User: How does a small protein grip a surface where oily side chains, which favour burial, lie among charged ones, which need water or a partner? The target is a DGQHR domain-containing protein.

Target sequence: MKKCEISIPAIKISQGKTNLYTFSMSADELWNICEINEKTEDKDDGYQRALSNSRATDIKRYIIKGNAIAPAIIISFKKDKAKFDEKTQLLTIENIPDAGWVIDGQHRLRGADLASAEDMDIQLPVVAFLDLSLEEQIQQFVTINREAKGVPTSLYYDLLKQLPVKSSTDIAKEKAAAIADVLRKDPESPFYERIVVVTSPKKGEISLNNFVRKVYPLVADEKGLFSTYSQKEVTLIIDNYYKALKSVYPNEFSLSKKRFFQTLGFGAMMNALYPVFSLVLKQEQAFRVKDIEKVLDKVSDFSFSDWDRVGTGTQAEKQAGRDFETTLKAAWSDKHSQEGSLRLS

Starting minibinder, 90 residues: MSLEELLLRLKRAYENNDADDFLEVLLKLISIDDPRVEAPMFFAIIMARGGTVEDFKEFLRKYGVEDYHSDFLREVDEDPEYYEEFFGPS

Predicted structure:
């Protein structure tokens, strides 16, 4: 069985914001971890296969005659497939078939691998990038190969500027919609069949647009309060929260009220979600239904009747959410802050 | 995956506004490193954006690469119905 990882000494080279890593590696090992030929051209394309084989065969013969391959193979490792340890100066690479892309030198690599199969194994010089986005990888490929092809780099920059691009807001909205889809289809969720996609919402239902409006700011990259959590984790956070609300405030879930599935009640409770999350983590170091219940029990007598008299819209949701948050924080500031604030042994 | 399959995947990724898949397929096509792949790739992108054969020719003229891609230009001129149908909107 092959090792799960390959560890090799490497030299880190910094060029402004970009880091390069240089090392040597046997042709056989490098070939086995790179996504090159057969993954995109496994079909019988006689012309393309014949051309690729001829160049690689010529390079194999060159190596078998004892000649050196000096130009480095340039690799881009896919996200999290290689890491560099600053203290040990070791590059650790996942030993899987598609750990990285060959940006330059694919025929040299294939030729060297073929020579290895005929008992002429050589070490290849390698220059690698770690953690480039796909767009950055395309930019590096174009930059490195433009001189050899006579194709203007401005042509590729024109193509790249016109690519389909989702804004960060659009990405966050898609994530919020995906969360809604999981919750509305789960028979064990309080949201089961309560988030409507096509029809107008009835009493006790909320629209997909309203759900997305409240959730997408929480999951927005870099700026959202839950941006560090996966979609699955945020789904569980919201689901556990509503399960705990149902347990602590069962009358507000009655057929006549359905309070937290009205626009105001849903909006107010989503505004209170992160304050509740933060407090429960501080008190319980977890966010399971029972952990949330313990925290909310101190305000189990909170009256929602004033919410029948406030209006609708963003300001009403903010005020209602703040009223709940303030009551909850006050209930926890008196007795339990000392139990959780000092660790003396 | 064949060239034809990659070009169809590129077109669908564009039509679906899937930037990650579009860039992945674009990288695969570029990495084949064959001038006979580049012209169909440019054509597929231009047609996916709602362009015409003339828009493709104008693009090649703009960047001075008409001669480099002349073989593909002849193929398109010899059978425009095939290339319009293959690369046209889904």
């Amino acid at each position: 069985m092959k090792k799960c990882e390959i560890s090799i000494p490497a030299i880190k080279i910094s060029q402004g914001k970009t880091n390069l890593y240089t090392f040597s590696m046997s042709a056989d090992e490098l070939w086995n971890i790179c996504e090159i030929n057969e993954k995109t051209e496994d079909k019988d394309d006689g012309y393309q296969r014949a051309l690729s084989n001829s160049r690689a065969t010529d390079i194999k013969r060159y190596i078998i005659k004892g000649n050196a391959i000096a130009p480095a193979i340039i690799i881009s490792f896919k996200k999290d497939k290689a890491k560099f340890d600053e203290k040990t100066q070791l590059l650790t690479i996942e030993n899987i078939p598609d750990a990285g892309w060959v940006i330059d030198g694919q025929h040299r690599l294939r030729g060297a691998d073929l020579a290895s199969a005929e008992d002429m194994d050589i070490q290849l010089p390698v220059v690698a990038f770690l953690d480039l986005s796909l767009e950055e990888q395309i930019q590096q490929f174009v930059t490195i190969n433009r001189e050899a092809k006579g194709v203007p780099t401005s042509l590729y920059y024109d193509l790249l500027k016109q690519l389909p691009v989702k804004s960060s807001t659009d990405i966050a909205k898609e994530k919020a919609a995906a969360i809604a889809d999981v919750l509305r289809k789960d028979p064990e969720s309080p949201f089961y069949e309560r988030i409507v996609v096509v029809t107008s919402p009835k009493k006790g239902e909320i629209s997909l647009n309203n759900f997305v409006r409240k959730v997408y700011p929480l999951v927005a990259d870099e700026k959202g309060l839950f941006s560090t959590y996966s979609q699955k984790e945020v789904t569980l956070i919201i689901d556990n929260y509503y399960k705990a609300l149902k347990s602590v405030y069962p009358n507000e879930f009655s057929l006549s009220k359905k309070r937290f599935f009205q626009t105001l009640g849903f909006g107010a409770m989503m505004n209170a979600l992160y304050p509740v999350f933060s407090l429960v983590l501080k008190q319980e170091q977890a966010f399971r239904v029972k952990d949330i219940e313990k925290v909310l029990d101190k305000v189990s007598d909170f009256s929602f009747s004033d919410w029948d008299r406030v209006g609708t819209g963003t300001q009403a949701e903010k005020q209602a959410g703040r009223d709940f948050e303030t009551t909850l924080k006050a209930a926890w500031s008196d007795k339990h802050s000392q139990e959780g604030s000092l660790r003396l042994s | 995956m064949s060239l034809e399959e990659l070009l169809l995947r590129l077109k669908r990724a564009y039509e679906n506004n899937d930037a990650d898949d579009f860039l992945e397929v674009l990288l695969k096509l570029i990495s084949i490193d064959d001038p006979r792949v580049e012209a169909p790739m440019f054509f597929a992108i231009i047609m996916a954006r709602g362009g015409t054969v003339e828009d493709f020719k104008e693009f090649l003229r703009k960047y001075g690469v008409e001669d480099y891609h002349s073989d593909f230009l002849r193929e398109v001129d010899e059978d425009p119905e095939y290339y319009e149908e293959f690369f046209g909107p889904s």

Advisor: It has to cover the former without stranding the latter. Each round makes substitutions in the parent, the best design so far. All structures and outcomes here are computational predictions about the interface, not measurements.

User: Rate Y14D, K28F, F42S and I45Y together as positive, negative or null for affinity.

Advisor: Strongly negative, by prediction. No reliable pose emerges. In the parent, Phe42 rests against target Leu155, Tyr156 and Leu159, and binder Ile45 shares Leu159. Binder Tyr14 covers target Pro164, and binder Lys28 pairs with target Glu35. Disturbing all these probably costs too much, though no single substitution can be blamed.

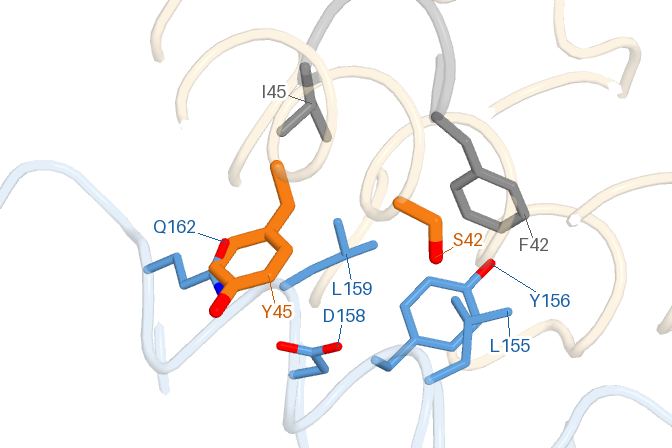
I45Y and F42S are laid onto the parent's pose near target Leu155, Tyr156 and Leu159, with old side chains gray, new ones orange and target residues blue. Dashes in these pictures mark polar contacts in a single prediction; the discussion ignores those that don't recur across predictions.

User: Do L3N and A19S weaken the interaction?

Advisor: No, it is predicted to tighten, and this becomes the parent. Binder position 3 has no lasting contact either way, while Ser19 grazes target Pro164 and Lys166. Elsewhere, binder Asp33 and Glu38 gain salt bridges to target Arg146, and binder Ile30 reaches target Ile138, so the benefit may be indirect.

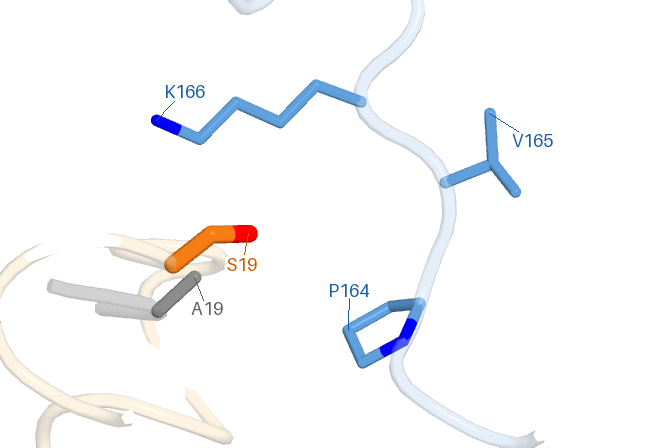
A19S is shown beside target Pro164, Val165 and Lys166.

User: Evaluate L27I: better binder, worse binder or equivalent?

Advisor: Worse, as modelled, so the parent stays. Isoleucine keeps leucine's contacts with target Trp101 and Ile138 but misses Gln137, and binder Ile30 leaves target Ile138. Branching nearer the backbone may fit less well in these surroundings.

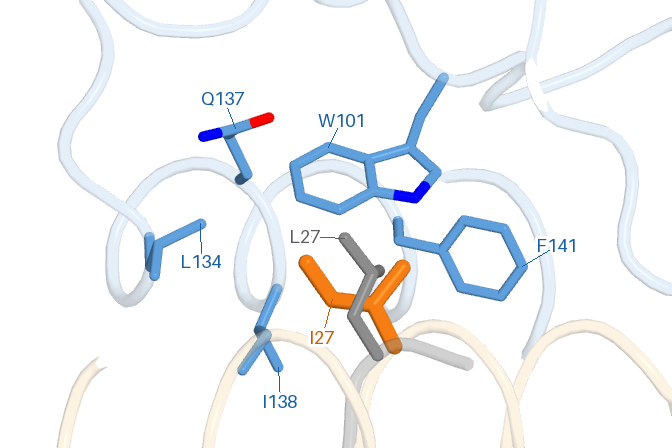
L27I is shown with target Trp101, Gln137 and Ile138.

User: Characterise the effect of H69Y on binding.

Advisor: Favourable: predicted binding improves, and Tyr69 is kept. Histidine, in the binder's fifth helix, has no regular partner; tyrosine brushes target Val151 and Tyr156. Its neighbour Tyr68 gains target Lys149. The larger ring may help settle this edge, although its own contact is light.

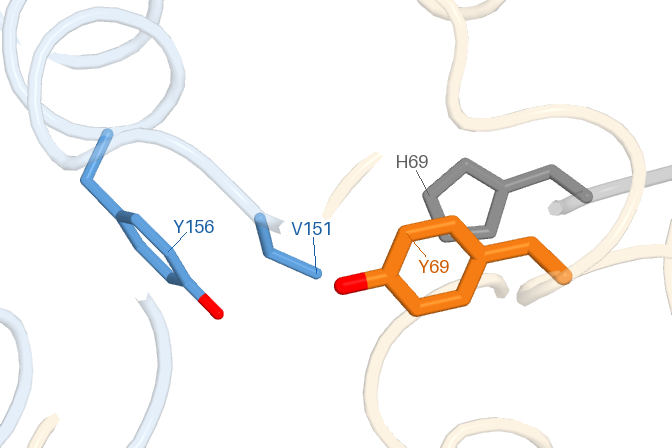
H69Y is shown near target Val151 and Tyr156.

User: True or false: N3E, F22Y, L27K and K28E together change binding very little.

Advisor: False; computed binding deteriorates, and the set is dropped. In the binder's second helix, Glu28 loses lysine's contacts with target Glu35 and Trp101. Binder Lys27 takes over the salt bridge but lacks leucine's contact with target Gln137, and the binder shifts. Rearranging these charges may be the cost. Binder Tyr22 adds target Pro164, while binder Glu3 leaves target Lys39.

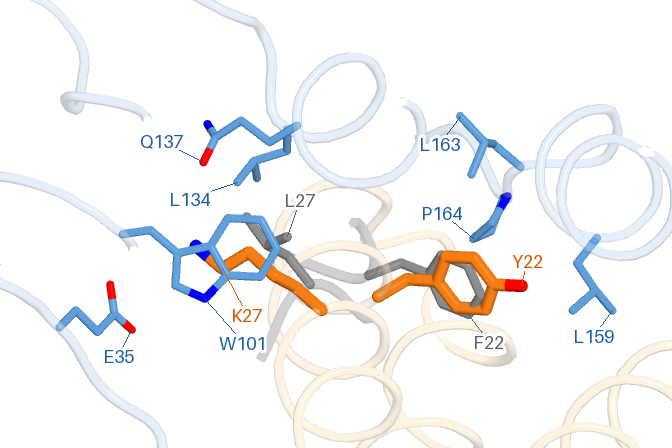
L27K and F22Y are shown with target Glu35, Trp101, Leu163 and Pro164.

User: Rate Y14F, N16S, F59A and Y63R for affinity.

Advisor: Negative, the prediction says, so none is kept. In the binder's fourth helix, Ala59 gives up most of phenylalanine's packing against target Leu155 and Leu159. Binder Arg63 forms a salt bridge with target Asp158, but binder Lys62 loses its own. Binder Phe14 also lacks tyrosine's contact with target Leu163. Reduced nonpolar coverage is a plausible cause.

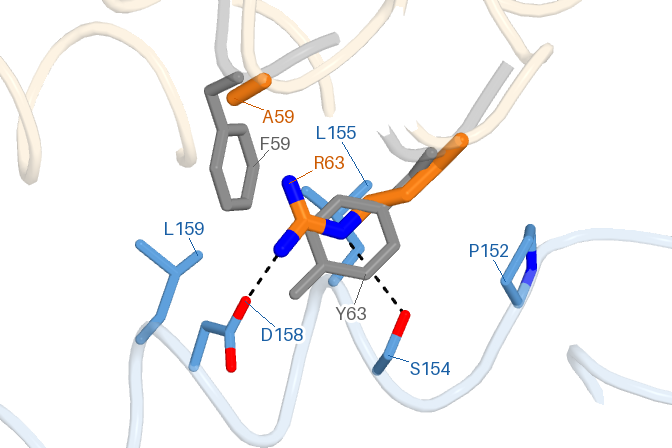
Y63R and F59A are shown with target Ser154, Leu155, Asp158 and Leu159.

User: Do L27I, D33S, E38K and F42H weaken the interaction?

Advisor: Yes, severely in the model, and the parent stands. The variant has no dependable placement. The substitutions remove the acids that pair with target Arg146, put a lysine near that positive charge, and make the ring facing target Leu155 and Leu159 more polar. Any of these could contribute.

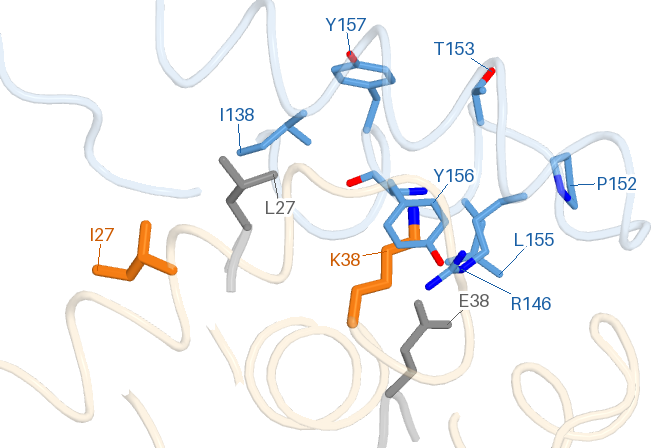
L27I and E38K are laid onto the parent's pose near target Ile138, Arg146 and Tyr156.

User: Evaluate L26V, L27I, Y68F and D71K: better, worse or equivalent?

Advisor: A better predicted binder, and all four carry forward. Binder Ile27 now meets target Leu134 as well as Trp101, Gln137 and Ile138, and binder Asp20 and Glu24 also reach Leu134. Binder Val26 keeps target Ile138, binder Phe68 keeps target Val151, and binder Lys71 skims target Asp44. Since L27I alone is unfavourable, the smaller neighbour may let it fit, or the other changes may outweigh it.

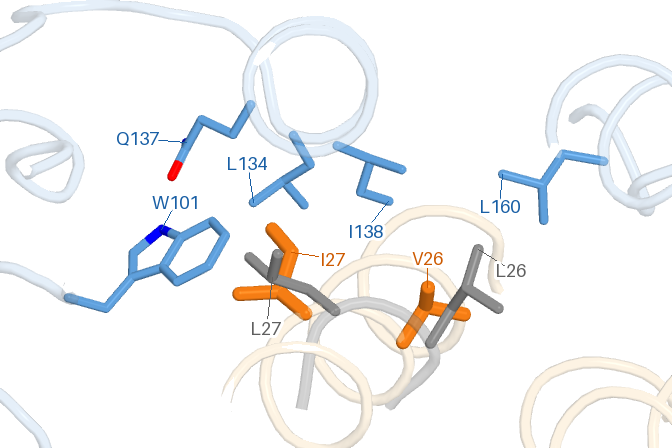
L27I and L26V are shown with target Trp101, Leu134, Gln137 and Ile138.

User: Characterise the effect of E24K with R49I.

Advisor: Very unfavourable: expected binding suffers, and the pair is discarded. No convincing complex is found. In the parent, Arg49 hydrogen-bonds to the backbone of target Leu159, which an isoleucine side chain cannot do. Binder Glu24 lies against target Leu134, so its charge reversal may matter too.

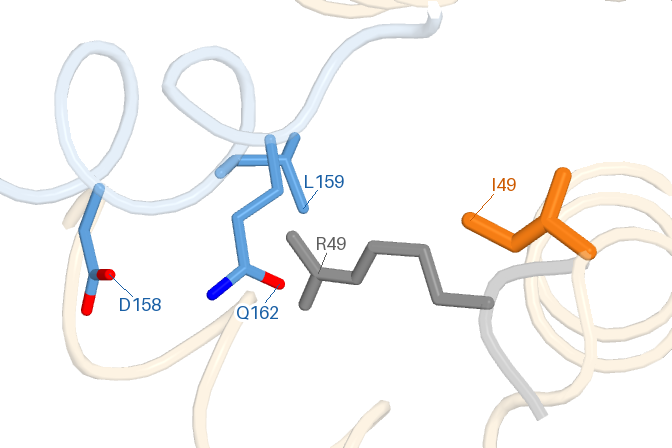
R49I is laid onto the parent's pose near target Asp158, Leu159 and Gln162.

User: True or false: N3Y, S31T, F42Y and Y63F leave binding much as it is.

Advisor: False; modelled binding deteriorates, so the parent remains. Binder Phe63 keeps tyrosine's packing but lacks the hydroxyl that bonds to target Asp158. Binder Tyr3 loses asparagine's hydrogen bonds to the target backbone at Glu38 and Thr40. Binder Tyr42 bonds to target Tyr156, while the binder's own Glu38 stops doing so. Binder Thr31 still bonds to target Asn37. The lost hydrogen bonds may explain the decline.

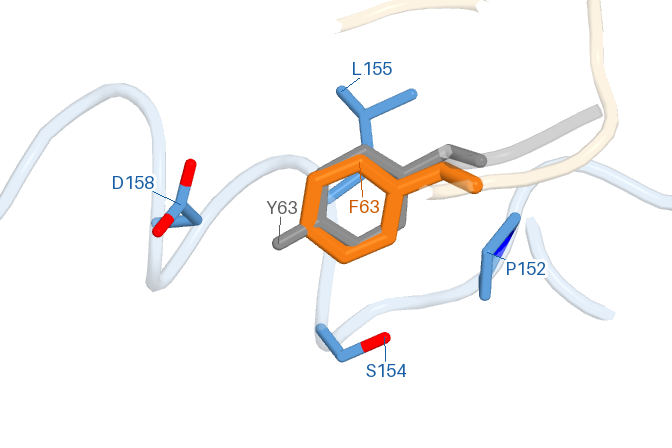
Y63F is shown with target Pro152, Ser154, Leu155 and Asp158.

User: Rate F22I, P40K, F59L and G88S for affinity.

Advisor: Positive, by prediction, giving a new parent. Binder Ile22 touches target Pro164 as well as Leu163, and binder Ser19 gains a hydrogen bond to that proline's backbone, perhaps because the smaller side chain allows a closer approach. Binder Leu59 keeps only target Leu155, and binder Lys40 and Ser88 make no sustained contact. The credit belongs to the set.

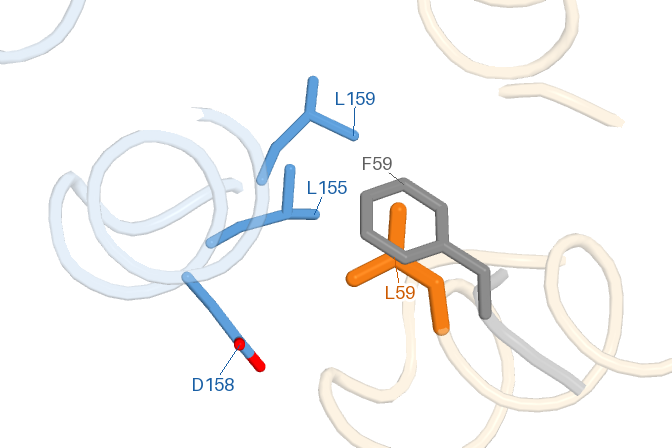
F59L is shown with target Leu155, Asp158 and Leu159.

User: Do I22Y, F42I, V65H and F68E weaken the interaction?

Advisor: Yes, the predicted loss is large, and none is retained. The variant's position is uncertain. The parent's Val65 and Phe68 cover target Val151, so polar replacements probably suit that patch poorly. The binder also loses the Phe42 ring facing target Tyr156.

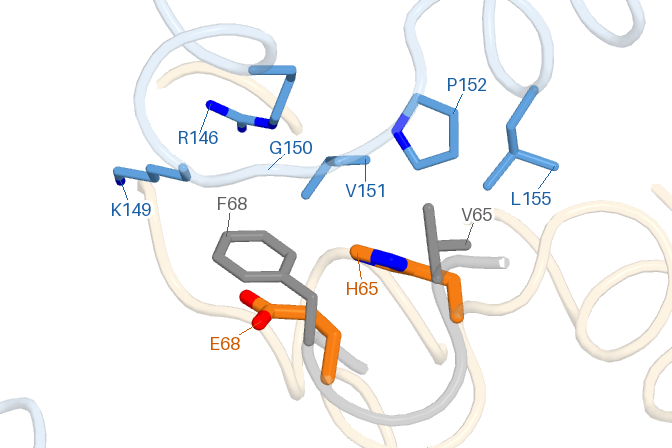
V65H and F68E are shown with target Arg146, Lys149, Val151 and Leu155.

User: Evaluate N17D, V26R, Y63L and K71E: better, worse or equivalent?

Advisor: Far worse, as computed, leaving the parent unchanged. Without a trustworthy pose, the old contacts offer only clues. Binder Arg26 would bring a charge against oily target Ile138, and binder Leu63 cannot supply tyrosine's side-chain hydrogen bonds to target Ser154 and Asp158.

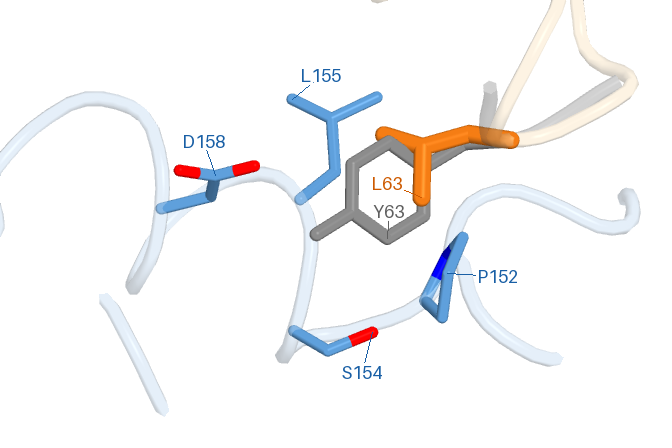
Y63L is laid onto the parent's pose near target Pro152, Ser154, Leu155 and Asp158.

User: Characterise the effect of M1I, S2T, E38D and F42E.

Advisor: Unfavourable: predicted binding suffers greatly, and the set is dropped. No clear docking emerges. In the binder's third helix, Glu42 would press a charge against target Leu155 and Leu159, while the shorter Asp38 may fall short of target Arg146 and Tyr156.

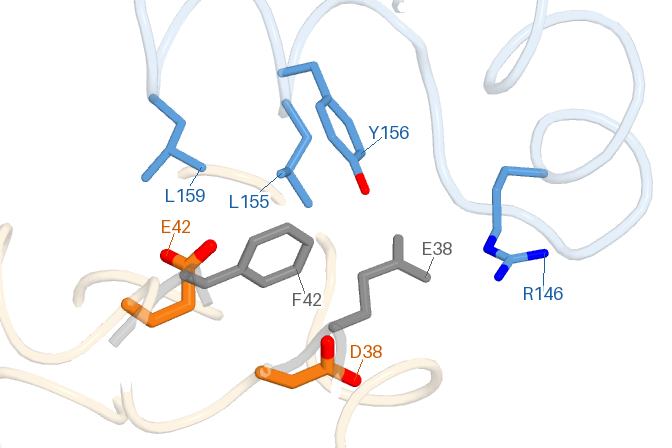
F42E and E38D are laid onto the parent's pose near target Arg146, Leu155, Tyr156 and Leu159.

User: True or false: Y69R changes binding very little.

Advisor: False; predicted binding deteriorates sharply, so tyrosine stays. Its ring lies against target Val151, whereas arginine puts a positive charge near target Arg146. Repulsion is a likely cause, and the disturbance seems to spread, as binder Ile27 loses target Leu134 and Gln137.

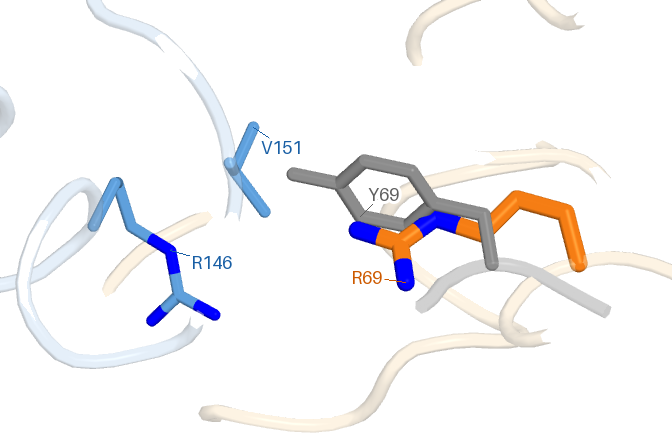
Y69R is shown with target Arg146 and Val151.

User: Rate I32L with F42N for affinity.

Advisor: Negative in the model, and neither is kept. Binder Leu32 preserves the contacts with target Asn37, Glu38 and Lys39. Binder Asn42 retains target Leu159 but loses Leu155 and Tyr156, and binder Ile30, Met41 and Leu59 also lose contact with that patch. This suggests F42N is responsible, without isolating it.

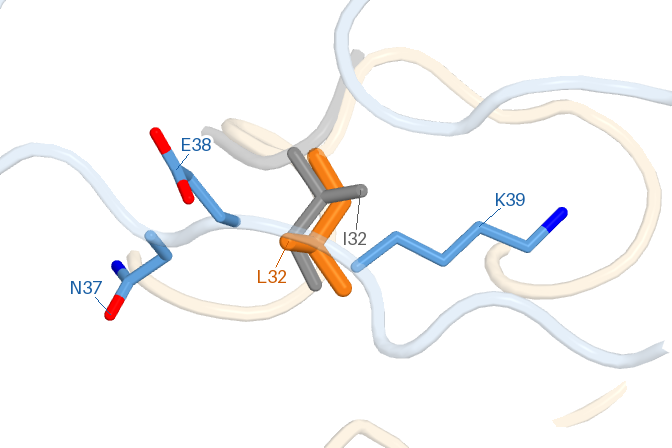
I32L is shown with target Asn37, Glu38 and Lys39.

User: Which design is best overall?

Advisor: The one carrying L3N, A19S, F22I, L26V, L27I, P40K, F59L, Y68F, H69Y, D71K and G88S. It is predicted to bind far better than the start, with a confidently modelled interface.

Final sequence: MSNEELLLRLKRAYENNDSDDILEVVIKLISIDDPRVEAKMFFAIIMARGGTVEDFKELLRKYGVEDFYSKFLREVDEDPEYYEEFFSPS

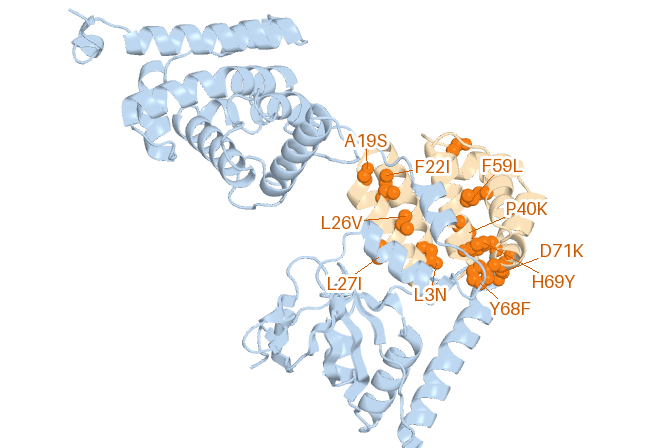
The final complex shows the target in pale blue and the binder in pale orange, with side chains that differ from the start as orange spheres.

User: What does this target want from a binder?

Advisor: The predictions favour nonpolar side chains on its oily patches: binder positions 23, 26, 27 and 30 around target Ile138, position 22 against target Leu163 and Pro164, and positions 65, 68 and 69 over target Val151, with tyrosine preferred at 69. They also favour binder Phe42 against target Leu155, Tyr156 and Leu159, and binder Tyr63, which both packs and bonds to target Asp158. Every replacement of those two fares worse, though always alongside other substitutions.

Around that core, the favoured design pairs binder Asp33 and Glu38 with target Arg146, binder Lys28 with target Glu35, and binder Lys62 with target Asp158, while binder Asn3, Ser19 and Arg49 bond to the target backbone. The predictions argue against putting charges on the oily patches, stripping away hydrogen-bonding groups, or placing a positive side chain beside target Arg146.